A helical binder has little to hook onto at this site on a chemotaxis protein from Sphingomonadales. The surface is mostly helix and loop, with greasy side chains and small residues lying among charged ones. The chemical problem is to cover the nonpolar parts without crowding them or cutting polar groups off from water.

Target sequence: MSDYAPEDAALLCAVGRLVCAWTMLEQSLEAKVAMMREAMGDVRTVGARTRPGMTKLMTELRTMVSMRDRRNAGALMEIADIERDMQRIDRFRSLIIGGFQQPAPGGFTCRDARNNQTHVSLEQLEAEIASLERVAQRLLAV

The starting binder, a 78-residue minibinder, met the target with its second and third helices: MKKERKEYRRILKRLEKNADRMSEKEILKLFFRLFFLASKIDPKKNSLLDAIAKAAYGVAEKGDRKTVRESVEKIRKA

Here is the predicted structure of the unmutated complex.
């Protein structure tokens, strides 16, 4: 095995891609909520001391969708599905960023909140990035 | 942790000052080492780990040495 492991760079770049995709999702959600508030005549701007969290933004979105589309059960089901997927991906992201230990064949090892060691493969990481990108597209169509 | 912090600072300075003289491969290896060191020095500081991972992705995507200096700035502020 050489002194250089190209897989290490690919792994870190994939982690970076996940982080960037998450940031884009947050921005999309903020923009969507702002756009819907304007469309519903609510022009009050939140002069927040802190940025609203993703959970609060999803709650606002769900409320506005229920008011806009109250006879459309599919719209509310879509919001619930998006939120479920976001929560799962957020737990995965937290495992990687908060639990990273070291490279391992085909991926890296992480420790979860219970201090159990687990292996995250590059394939698994790429699958979660794709899922996150799909969630972001679904959110735009709400 | 004294040695790890010293190596961390040395790598940051090297990236900031010498990226123009390094291959992309060398830069990414240093970002990986930086990520590993940060995860040991301050494992709870997710903003720092995020910034380092984003920096590596940015270099791999764009290949622009100017991006390295900007990324080091963001890492220092994270």
């Amino acid at each position: 095995m050489s002194d250089y492991a190209p897989e290490d760079a690919a792994l870190l770049c994939a982690v970076g891609r996940l982080v960037c995709a998450w940031t884009m999702l947050e921005q999309s959600l903020e923009a969507k909520v702002a756009m819907m508030r304007e469309a519903m005549g609510d022009v009050r701007t939140v002069g927040a001391r802190t940025r609203p969290g993703m959970t609060k933004l999803m709650t606002e979105l769900r409320t506005m969708v229920s008011m806009r589309d109250r006879r459309n059960a599919g719209a509310l089901m879509e919001i619930a599905d998006i939120e479920r997927d976001m929560q799962r991906i957020d737990r995965f992201r937290s495992l990687i960023i908060g639990g990273f230990q070291q490279p391992a064949p085909g991926g890296f090892t992480c420790r979860d909140a219970r201090n159990n060691q687990t292996h995250v493969s590059l394939e698994q990481l790429e699958a979660e990035i794709a899922s996150l990108e799909r969630v972001a597209q679904r959110l735009l169509a709400v | 942790m004294k040695k790890e912090r010293k190596e961390y600072r040395r790598i940051l300075k090297r990236l900031e000052k010498n990226a123009d003289r390094m291959s992309e491969k060398e830069i990414l290896k240093l970002f990986f080492r930086l990520f590993f060191l940060a995860s040991k020095i301050d494992p709870k500081k997710n903003s720092l780990l995020d910034a380092i991972a984003k920096a590596a992705y940015g270099v791999a995507e764009k290949g622009d040495r100017k991006t390295v200096r900007e990324s080091v700035e963001k890492i220092r502020k994270a």

Every structure and binding outcome here was predicted by computation, and none was measured. A script chose the mutations, building each variant on the current lead, the best design up to that point.

## Variant 1: K29V

Lys29, on the binder's second helix, rested against the target's Tyr4. K29V was predicted to leave the complex about as strong as before. Valine only grazed the target's Ala9, and small contact gains and losses nearby may have cancelled out. The starting design remained the lead.

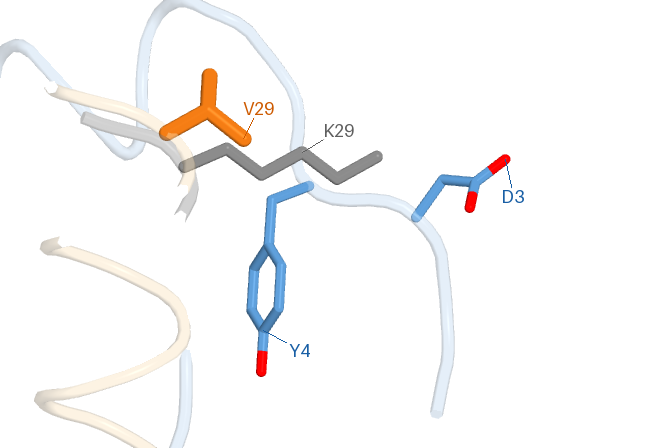
K29V beside the target's Asp3 and Tyr4, with the old side chain gray, the new one orange and target residues blue. Each close-up shows one of several predicted models, with close polar atoms joined by dashes; the description keeps to bonds found in a majority of the models.

## Variant 2: K40F

Further along that helix, Lys40 just brushed the target's Gln101. In the K40F variant, the binder's modelled hold was far weaker. No reliable bound arrangement emerged, and the mutation was dropped. An aromatic ring may suit this polar edge poorly, though so faint an original contact explains little.

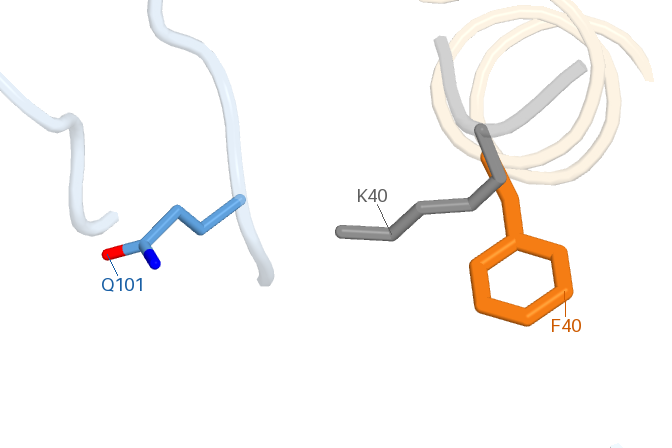
K40F near the target's Gln101.

## Variant 3: F32V

The binder's Phe32 lay against the target's Asp8, Leu12 and Pro103. With F32V in place, the binder was predicted to bind more tightly. Valine touched the target's Tyr4, Asp8, Ala9 and Leu12, while the binder's Arg33 and Phe36 also reached Tyr4. A compact branched side chain probably let the helix settle more snugly. This became the current lead.

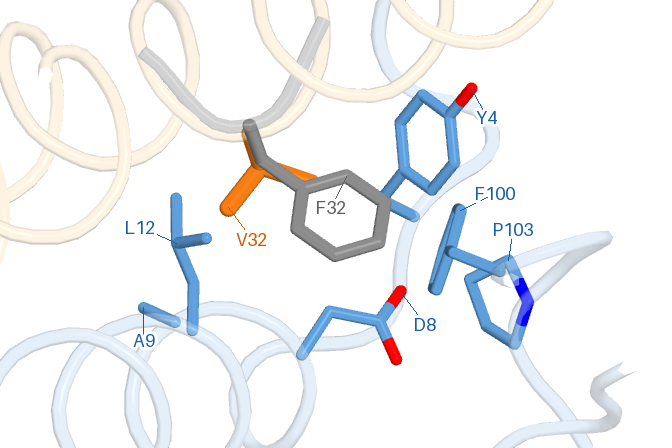
F32V among the target's Tyr4, Asp8, Ala9, Leu12 and Pro103.

## Variant 4: F35V

One turn away, the binder's Phe35 bridged the target's Leu12 and Phe100. For F35V, predicted binding got worse. Valine kept both partners, but contacts shifted elsewhere: the binder's Asn46 gained a hydrogen bond to the backbone of target Gly98, while its Val32 lost Leu12. The ring probably filled this space better, and it stayed.

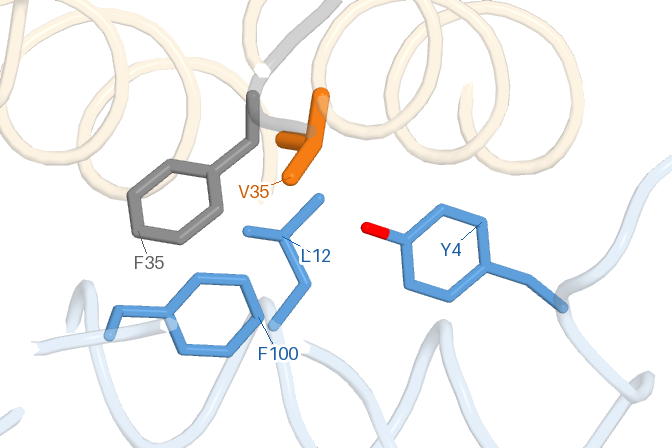
F35V with the target's Tyr4, Leu12 and Phe100.

## Variant 5: S39Y, L49F, A53F, Y57D

The binder's Ser39 skimmed the target's Phe100. On the third helix, Leu49 met target Ile97, Ala53 met Val15, and Tyr57 covered Cys13, Gly16, Arg17 and Cys20. Together, these mutations were expected to weaken the complex greatly. The variant had no dependable placement and was discarded. Added bulk or the loss of tyrosine's broad face could be responsible, but the effects could not be separated.

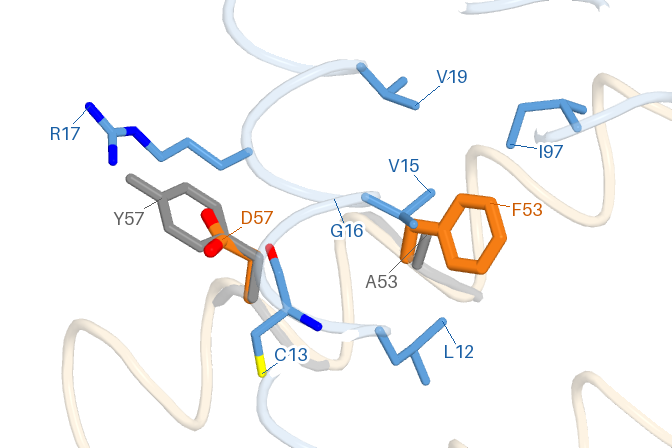
A53F and Y57D laid onto the earlier design's pose, near the target's Cys13, Val15, Gly16 and Arg17.

## Variant 6: L49V, D50N

The binder's Leu49 and Asp50 touched the target's Ile97 and Val19, respectively. In the L49V, D50N variant, the computed grip was weaker. Both contacts survived and Asn50 added Ile97, so the contacts alone did not explain the decline. A shorter hydrophobic side chain, or a lost negative charge near the target's Arg93, may have mattered. Neither mutation was kept.

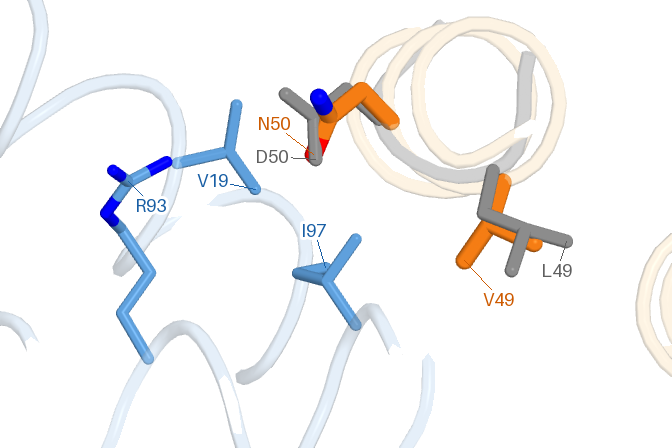
L49V and D50N beside the target's Val19, Arg93 and Ile97.

## Variant 7: V32A

The lead's Val32 sat among the target's Tyr4, Asp8, Ala9 and Leu12. Once it became alanine, the binder was predicted to bind far more loosely. Only a glancing contact with Leu12 remained. With phenylalanine also inferior here, the spot appeared to need an intermediate size, and valine stayed.

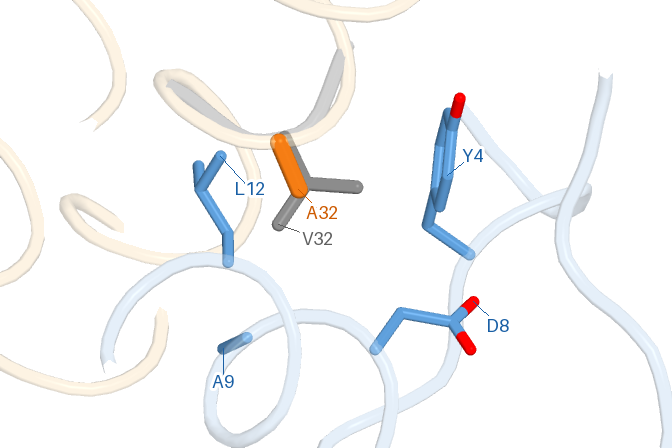
V32A with the target's Tyr4, Asp8, Ala9 and Leu12.

## Variant 8: F31Y

The binder's Phe31 made only marginal contact with the target's Leu12. When it came to F31Y, modelled binding stayed about where it was. Tyrosine was equally peripheral, so its hydroxyl probably had little to offer or disturb. The lead was unchanged.

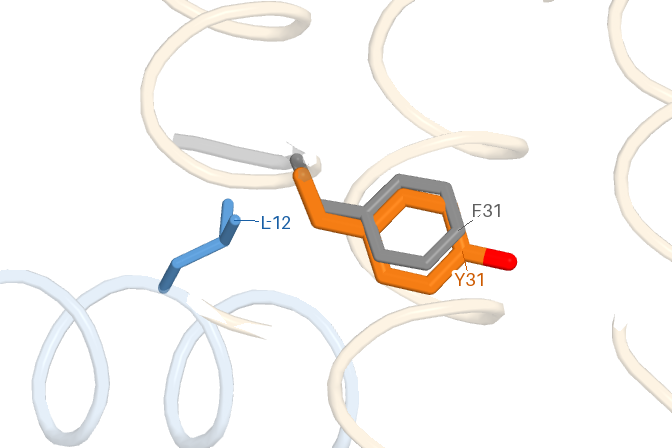
F31Y near the target's Leu12.

## Variant 9: A56M

Ala56, on the binder's third helix, nestled against the target's Leu12. A56M was expected to weaken the complex severely. The prediction gave no trustworthy docking, and alanine was retained. Where a methyl group already reached the target, there was probably no room for methionine.

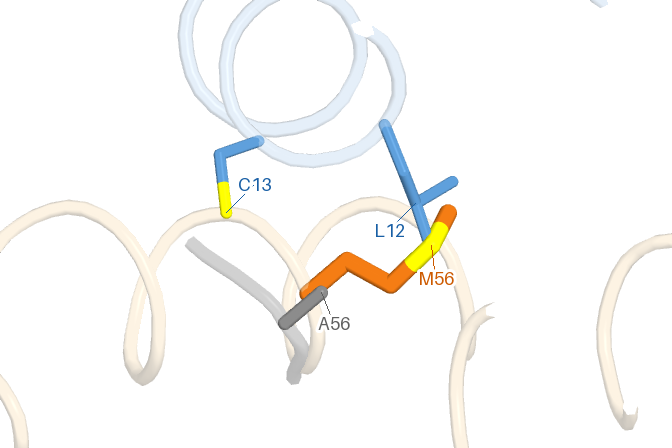
A56M laid onto the earlier design's pose, beside the target's Leu12 and Cys13.

## Variant 10: E7M, I11D, F31W, R33M

Glu7 and Ile11, on the binder's first helix, had no lasting target contact. Phe31 grazed the target's Leu12, and Arg33 both leaned on and hydrogen-bonded to its Tyr4. In this variant, the predicted hold was much weaker. Its position on the target was uncertain, and it was set aside. Losing the hydrogen bond or unsettling the binder's fold with aspartate were both plausible causes.

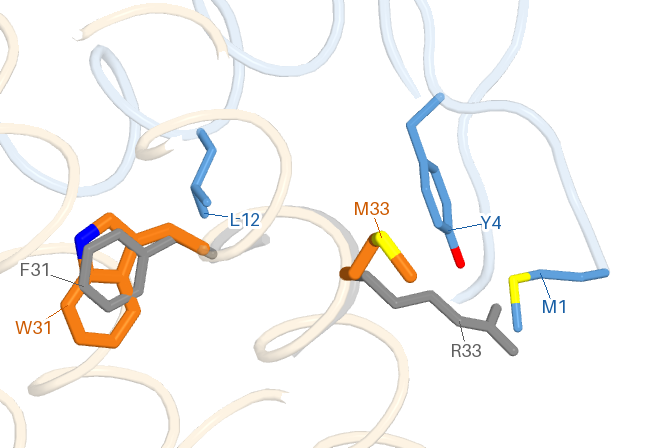
R33M and F31W with the target's Met1, Tyr4 and Leu12.

## Variant 11: R10F, F35D

The binder's Arg10 made no consistent target contact, whereas Phe35 spanned the target's Leu12 and Phe100. With R10F and F35D, the binder was expected to bind far more loosely. No convincing complex was found, and the lead stood. Burying a carboxylate between greasy side chains is costly, making F35D the likelier culprit, although it was not tested alone.

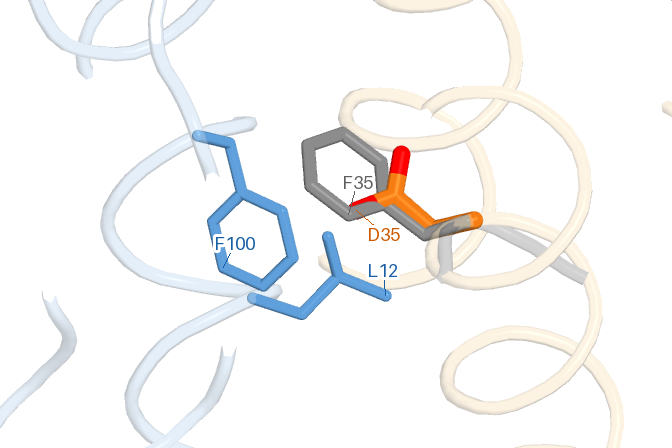
F35D laid onto the earlier design's pose, by the target's Leu12 and Phe100.

## Variant 12: F36P

The binder's Phe36 rested on the target's Tyr4. For F36P, computed binding held roughly level. Proline only skimmed the target's Phe100, and the binder's Leu28 and Val32 lost contact with Ala9 and Leu12, respectively. Those losses left the tolerance unexplained, especially as proline tends to disrupt helices. The ring seemed dispensable, but the lead kept it.

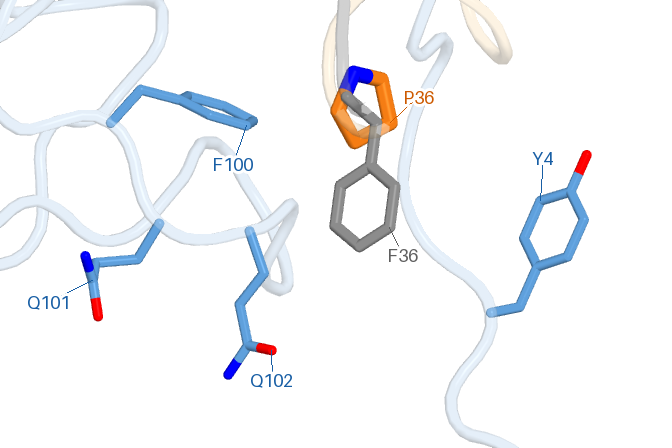
F36P near the target's Tyr4, Phe100, Gln101 and Gln102.

## Variant 13: L28F

Early in the second helix, the binder's Leu28 touched the target's Ala9. L28F was predicted to weaken the complex sharply. The binder had no well-defined seat, perhaps because a rigid ring could not fit where leucine had. The mutation was not carried forward.

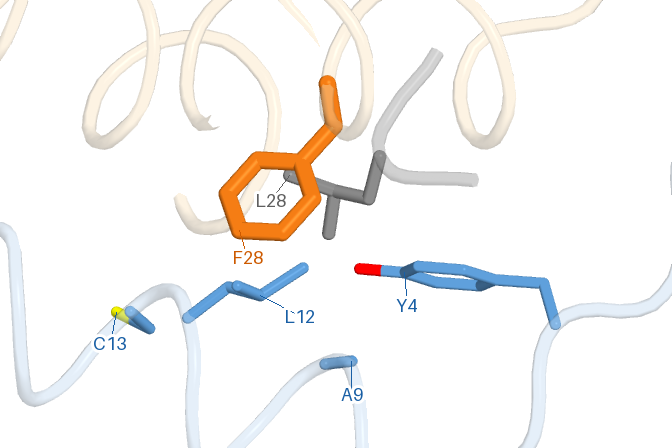
L28F beside the target's Tyr4, Ala9, Leu12 and Cys13.

## Variant 14: N46T, K54R

On the third helix, Asn46 met the target's Ile97, and Lys54 lay across its Val19 and Cys20. In the N46T, K54R variant, the modelled hold was stronger. Threonine kept Ile97. Arginine kept both of lysine's partners and hydrogen-bonded to the target's Thr23 and the backbone of Val19. Its branched polar tip may have helped, as may threonine's methyl group. Both mutations entered the current lead.

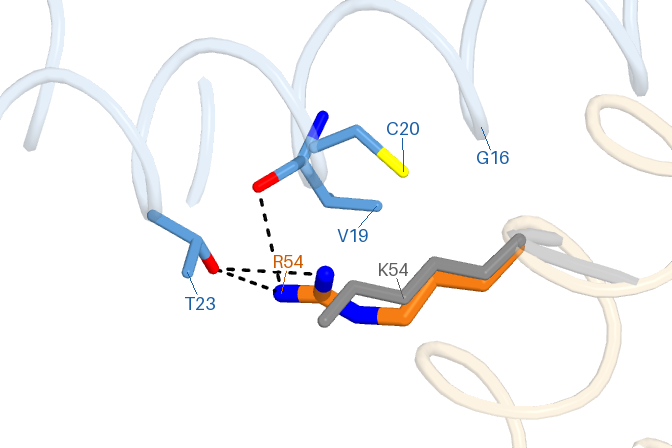
K54R with the target's Gly16, Val19, Cys20 and Thr23.

## Variant 15: K29V, S39Y, T46Y, L49F

In this lead, Lys29 brushed the target's Tyr4, Ser39 touched its Phe100, and Thr46 and Leu49 shared its Ile97. With all four replaced, the binder was predicted to bind much more loosely. Tyr39 gained a hydrogen bond to the backbone of Phe100 and Tyr46 reached target Gly98, but Phe49 nearly lost Ile97 and Val29 had no stable partner. Three new rings may have crowded this region. The variant was dropped.

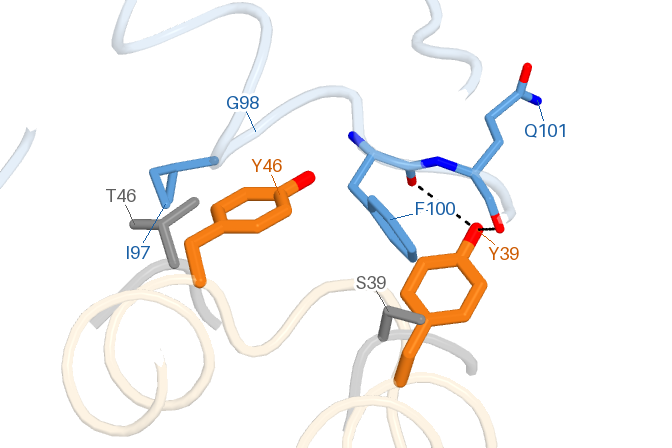
S39Y and T46Y near the target's Ile97, Gly98, Phe100 and Gln101.

## Variant 16: F35Y, D50N, R54K, A60F

The binder's Phe35 touched target Leu12 and Phe100, Asp50 touched Val19, Arg54 bonded to Val19 and Thr23, and Ala60 faced Cys13. For this combination, predicted binding got far worse. Tyr35 lost Phe100 and Lys54 made neither hydrogen bond, while Asn50 and Phe60 kept their partners. Either loss could have contributed, and none of the mutations was kept.

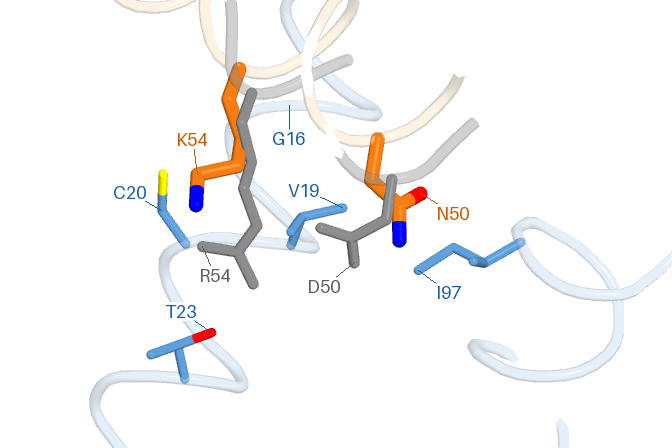
R54K and D50N with the target's Val19, Cys20, Thr23 and Ile97.

## Variant 17: F35L, L49M, A53L, Y57F

The binder's Phe35 again bridged target Leu12 and Phe100, Leu49 met Ile97, Ala53 faced Val15, and Tyr57 covered the patch around Gly16. These four mutations were expected to weaken the complex greatly. No credible binding mode appeared, so the lead stayed. All were nonpolar replacements, suggesting that shape mattered beyond greasiness. Leucine in Ala53's close quarters was one suspect.

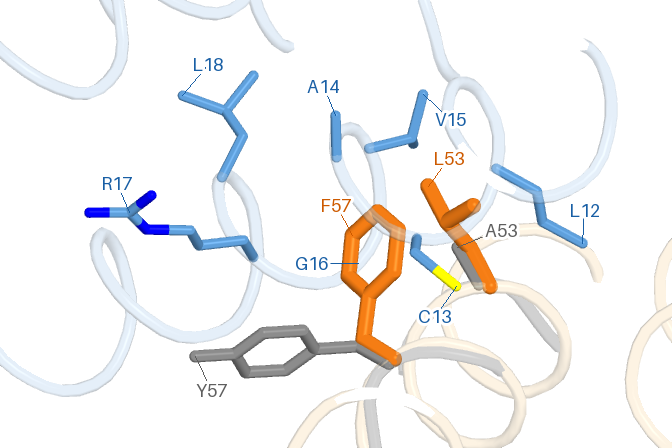
Y57F and A53L laid onto the earlier design's pose, near the target's Cys13, Val15, Gly16 and Arg17.

## Variant 18: E24K, K29Q, F36V, D50E

The binder's Glu24 had no regular target partner, and Lys29 grazed target Tyr4. Phe36 now touched Tyr4, Phe100 and Pro103, and Asp50 touched Val19. In this variant, the computed hold was stronger.

Gln29 settled against Tyr4 and hydrogen-bonded to its backbone. Val36 kept all three partners, while Lys24 stayed clear of the target. Glu50, one carbon longer than aspartate, added Ile97 and a salt bridge to the target's Arg93. The new polar links plausibly outweighed Arg54's lost bond to the Val19 backbone, though no mutation was isolated. All four were kept.

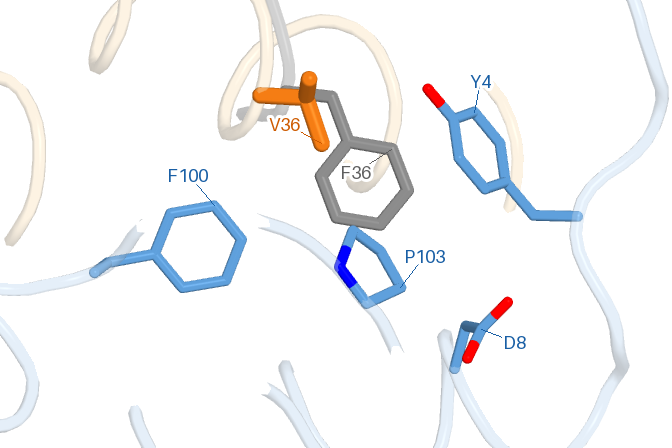
F36V among the target's Tyr4, Asp8, Phe100 and Pro103.

## What the target wants

The last variant was the best overall, with a confidently modelled interface and far better predicted binding than the start. It carried E24K, K29Q, F32V, F36V, N46T, D50E and K54R.

Final sequence: MKKERKEYRRILKRLEKNADRMSKKEILQLFVRLFVLASKIDPKKTSLLEAIARAAYGVAEKGDRKTVRESVEKIRKA

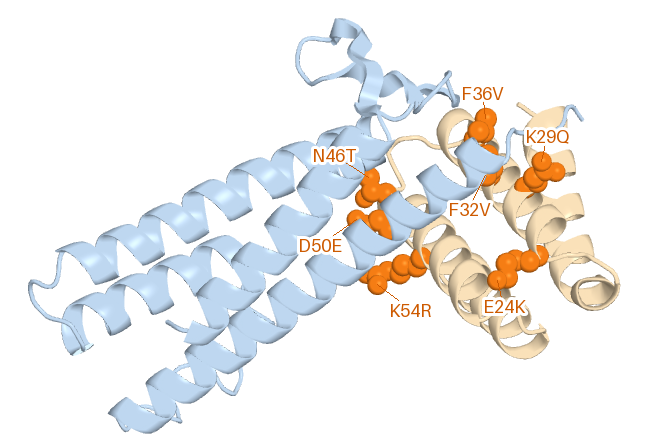
The final complex, with the target pale blue, the binder pale orange and side chains that differ from the start as orange spheres.

The predictions favored a closely fitted nonpolar center around the target's Leu12. The clearest evidence came from single mutations in the binder: valine beat both larger and smaller residues at 32, phenylalanine beat valine at 35, and alanine beat methionine at 56. The best design also placed Val36 by the target's Phe100, Thr46 and Leu49 on Ile97, small alanines at 53 and 60 against Val15 and Cys13, and Tyr57's flat ring over Gly16. Support for those choices came from combined mutations.

Around that center, the predictions favored polar side chains long enough to reach a partner, again without individual proof: binder Gln29 and Arg33 to target Tyr4, Glu50 to Arg93, and Arg54 to Thr23. They argued against phenylalanine at 28 or 40, extra bulk at the closely packed alanines, and a charge between the target's Leu12 and Phe100.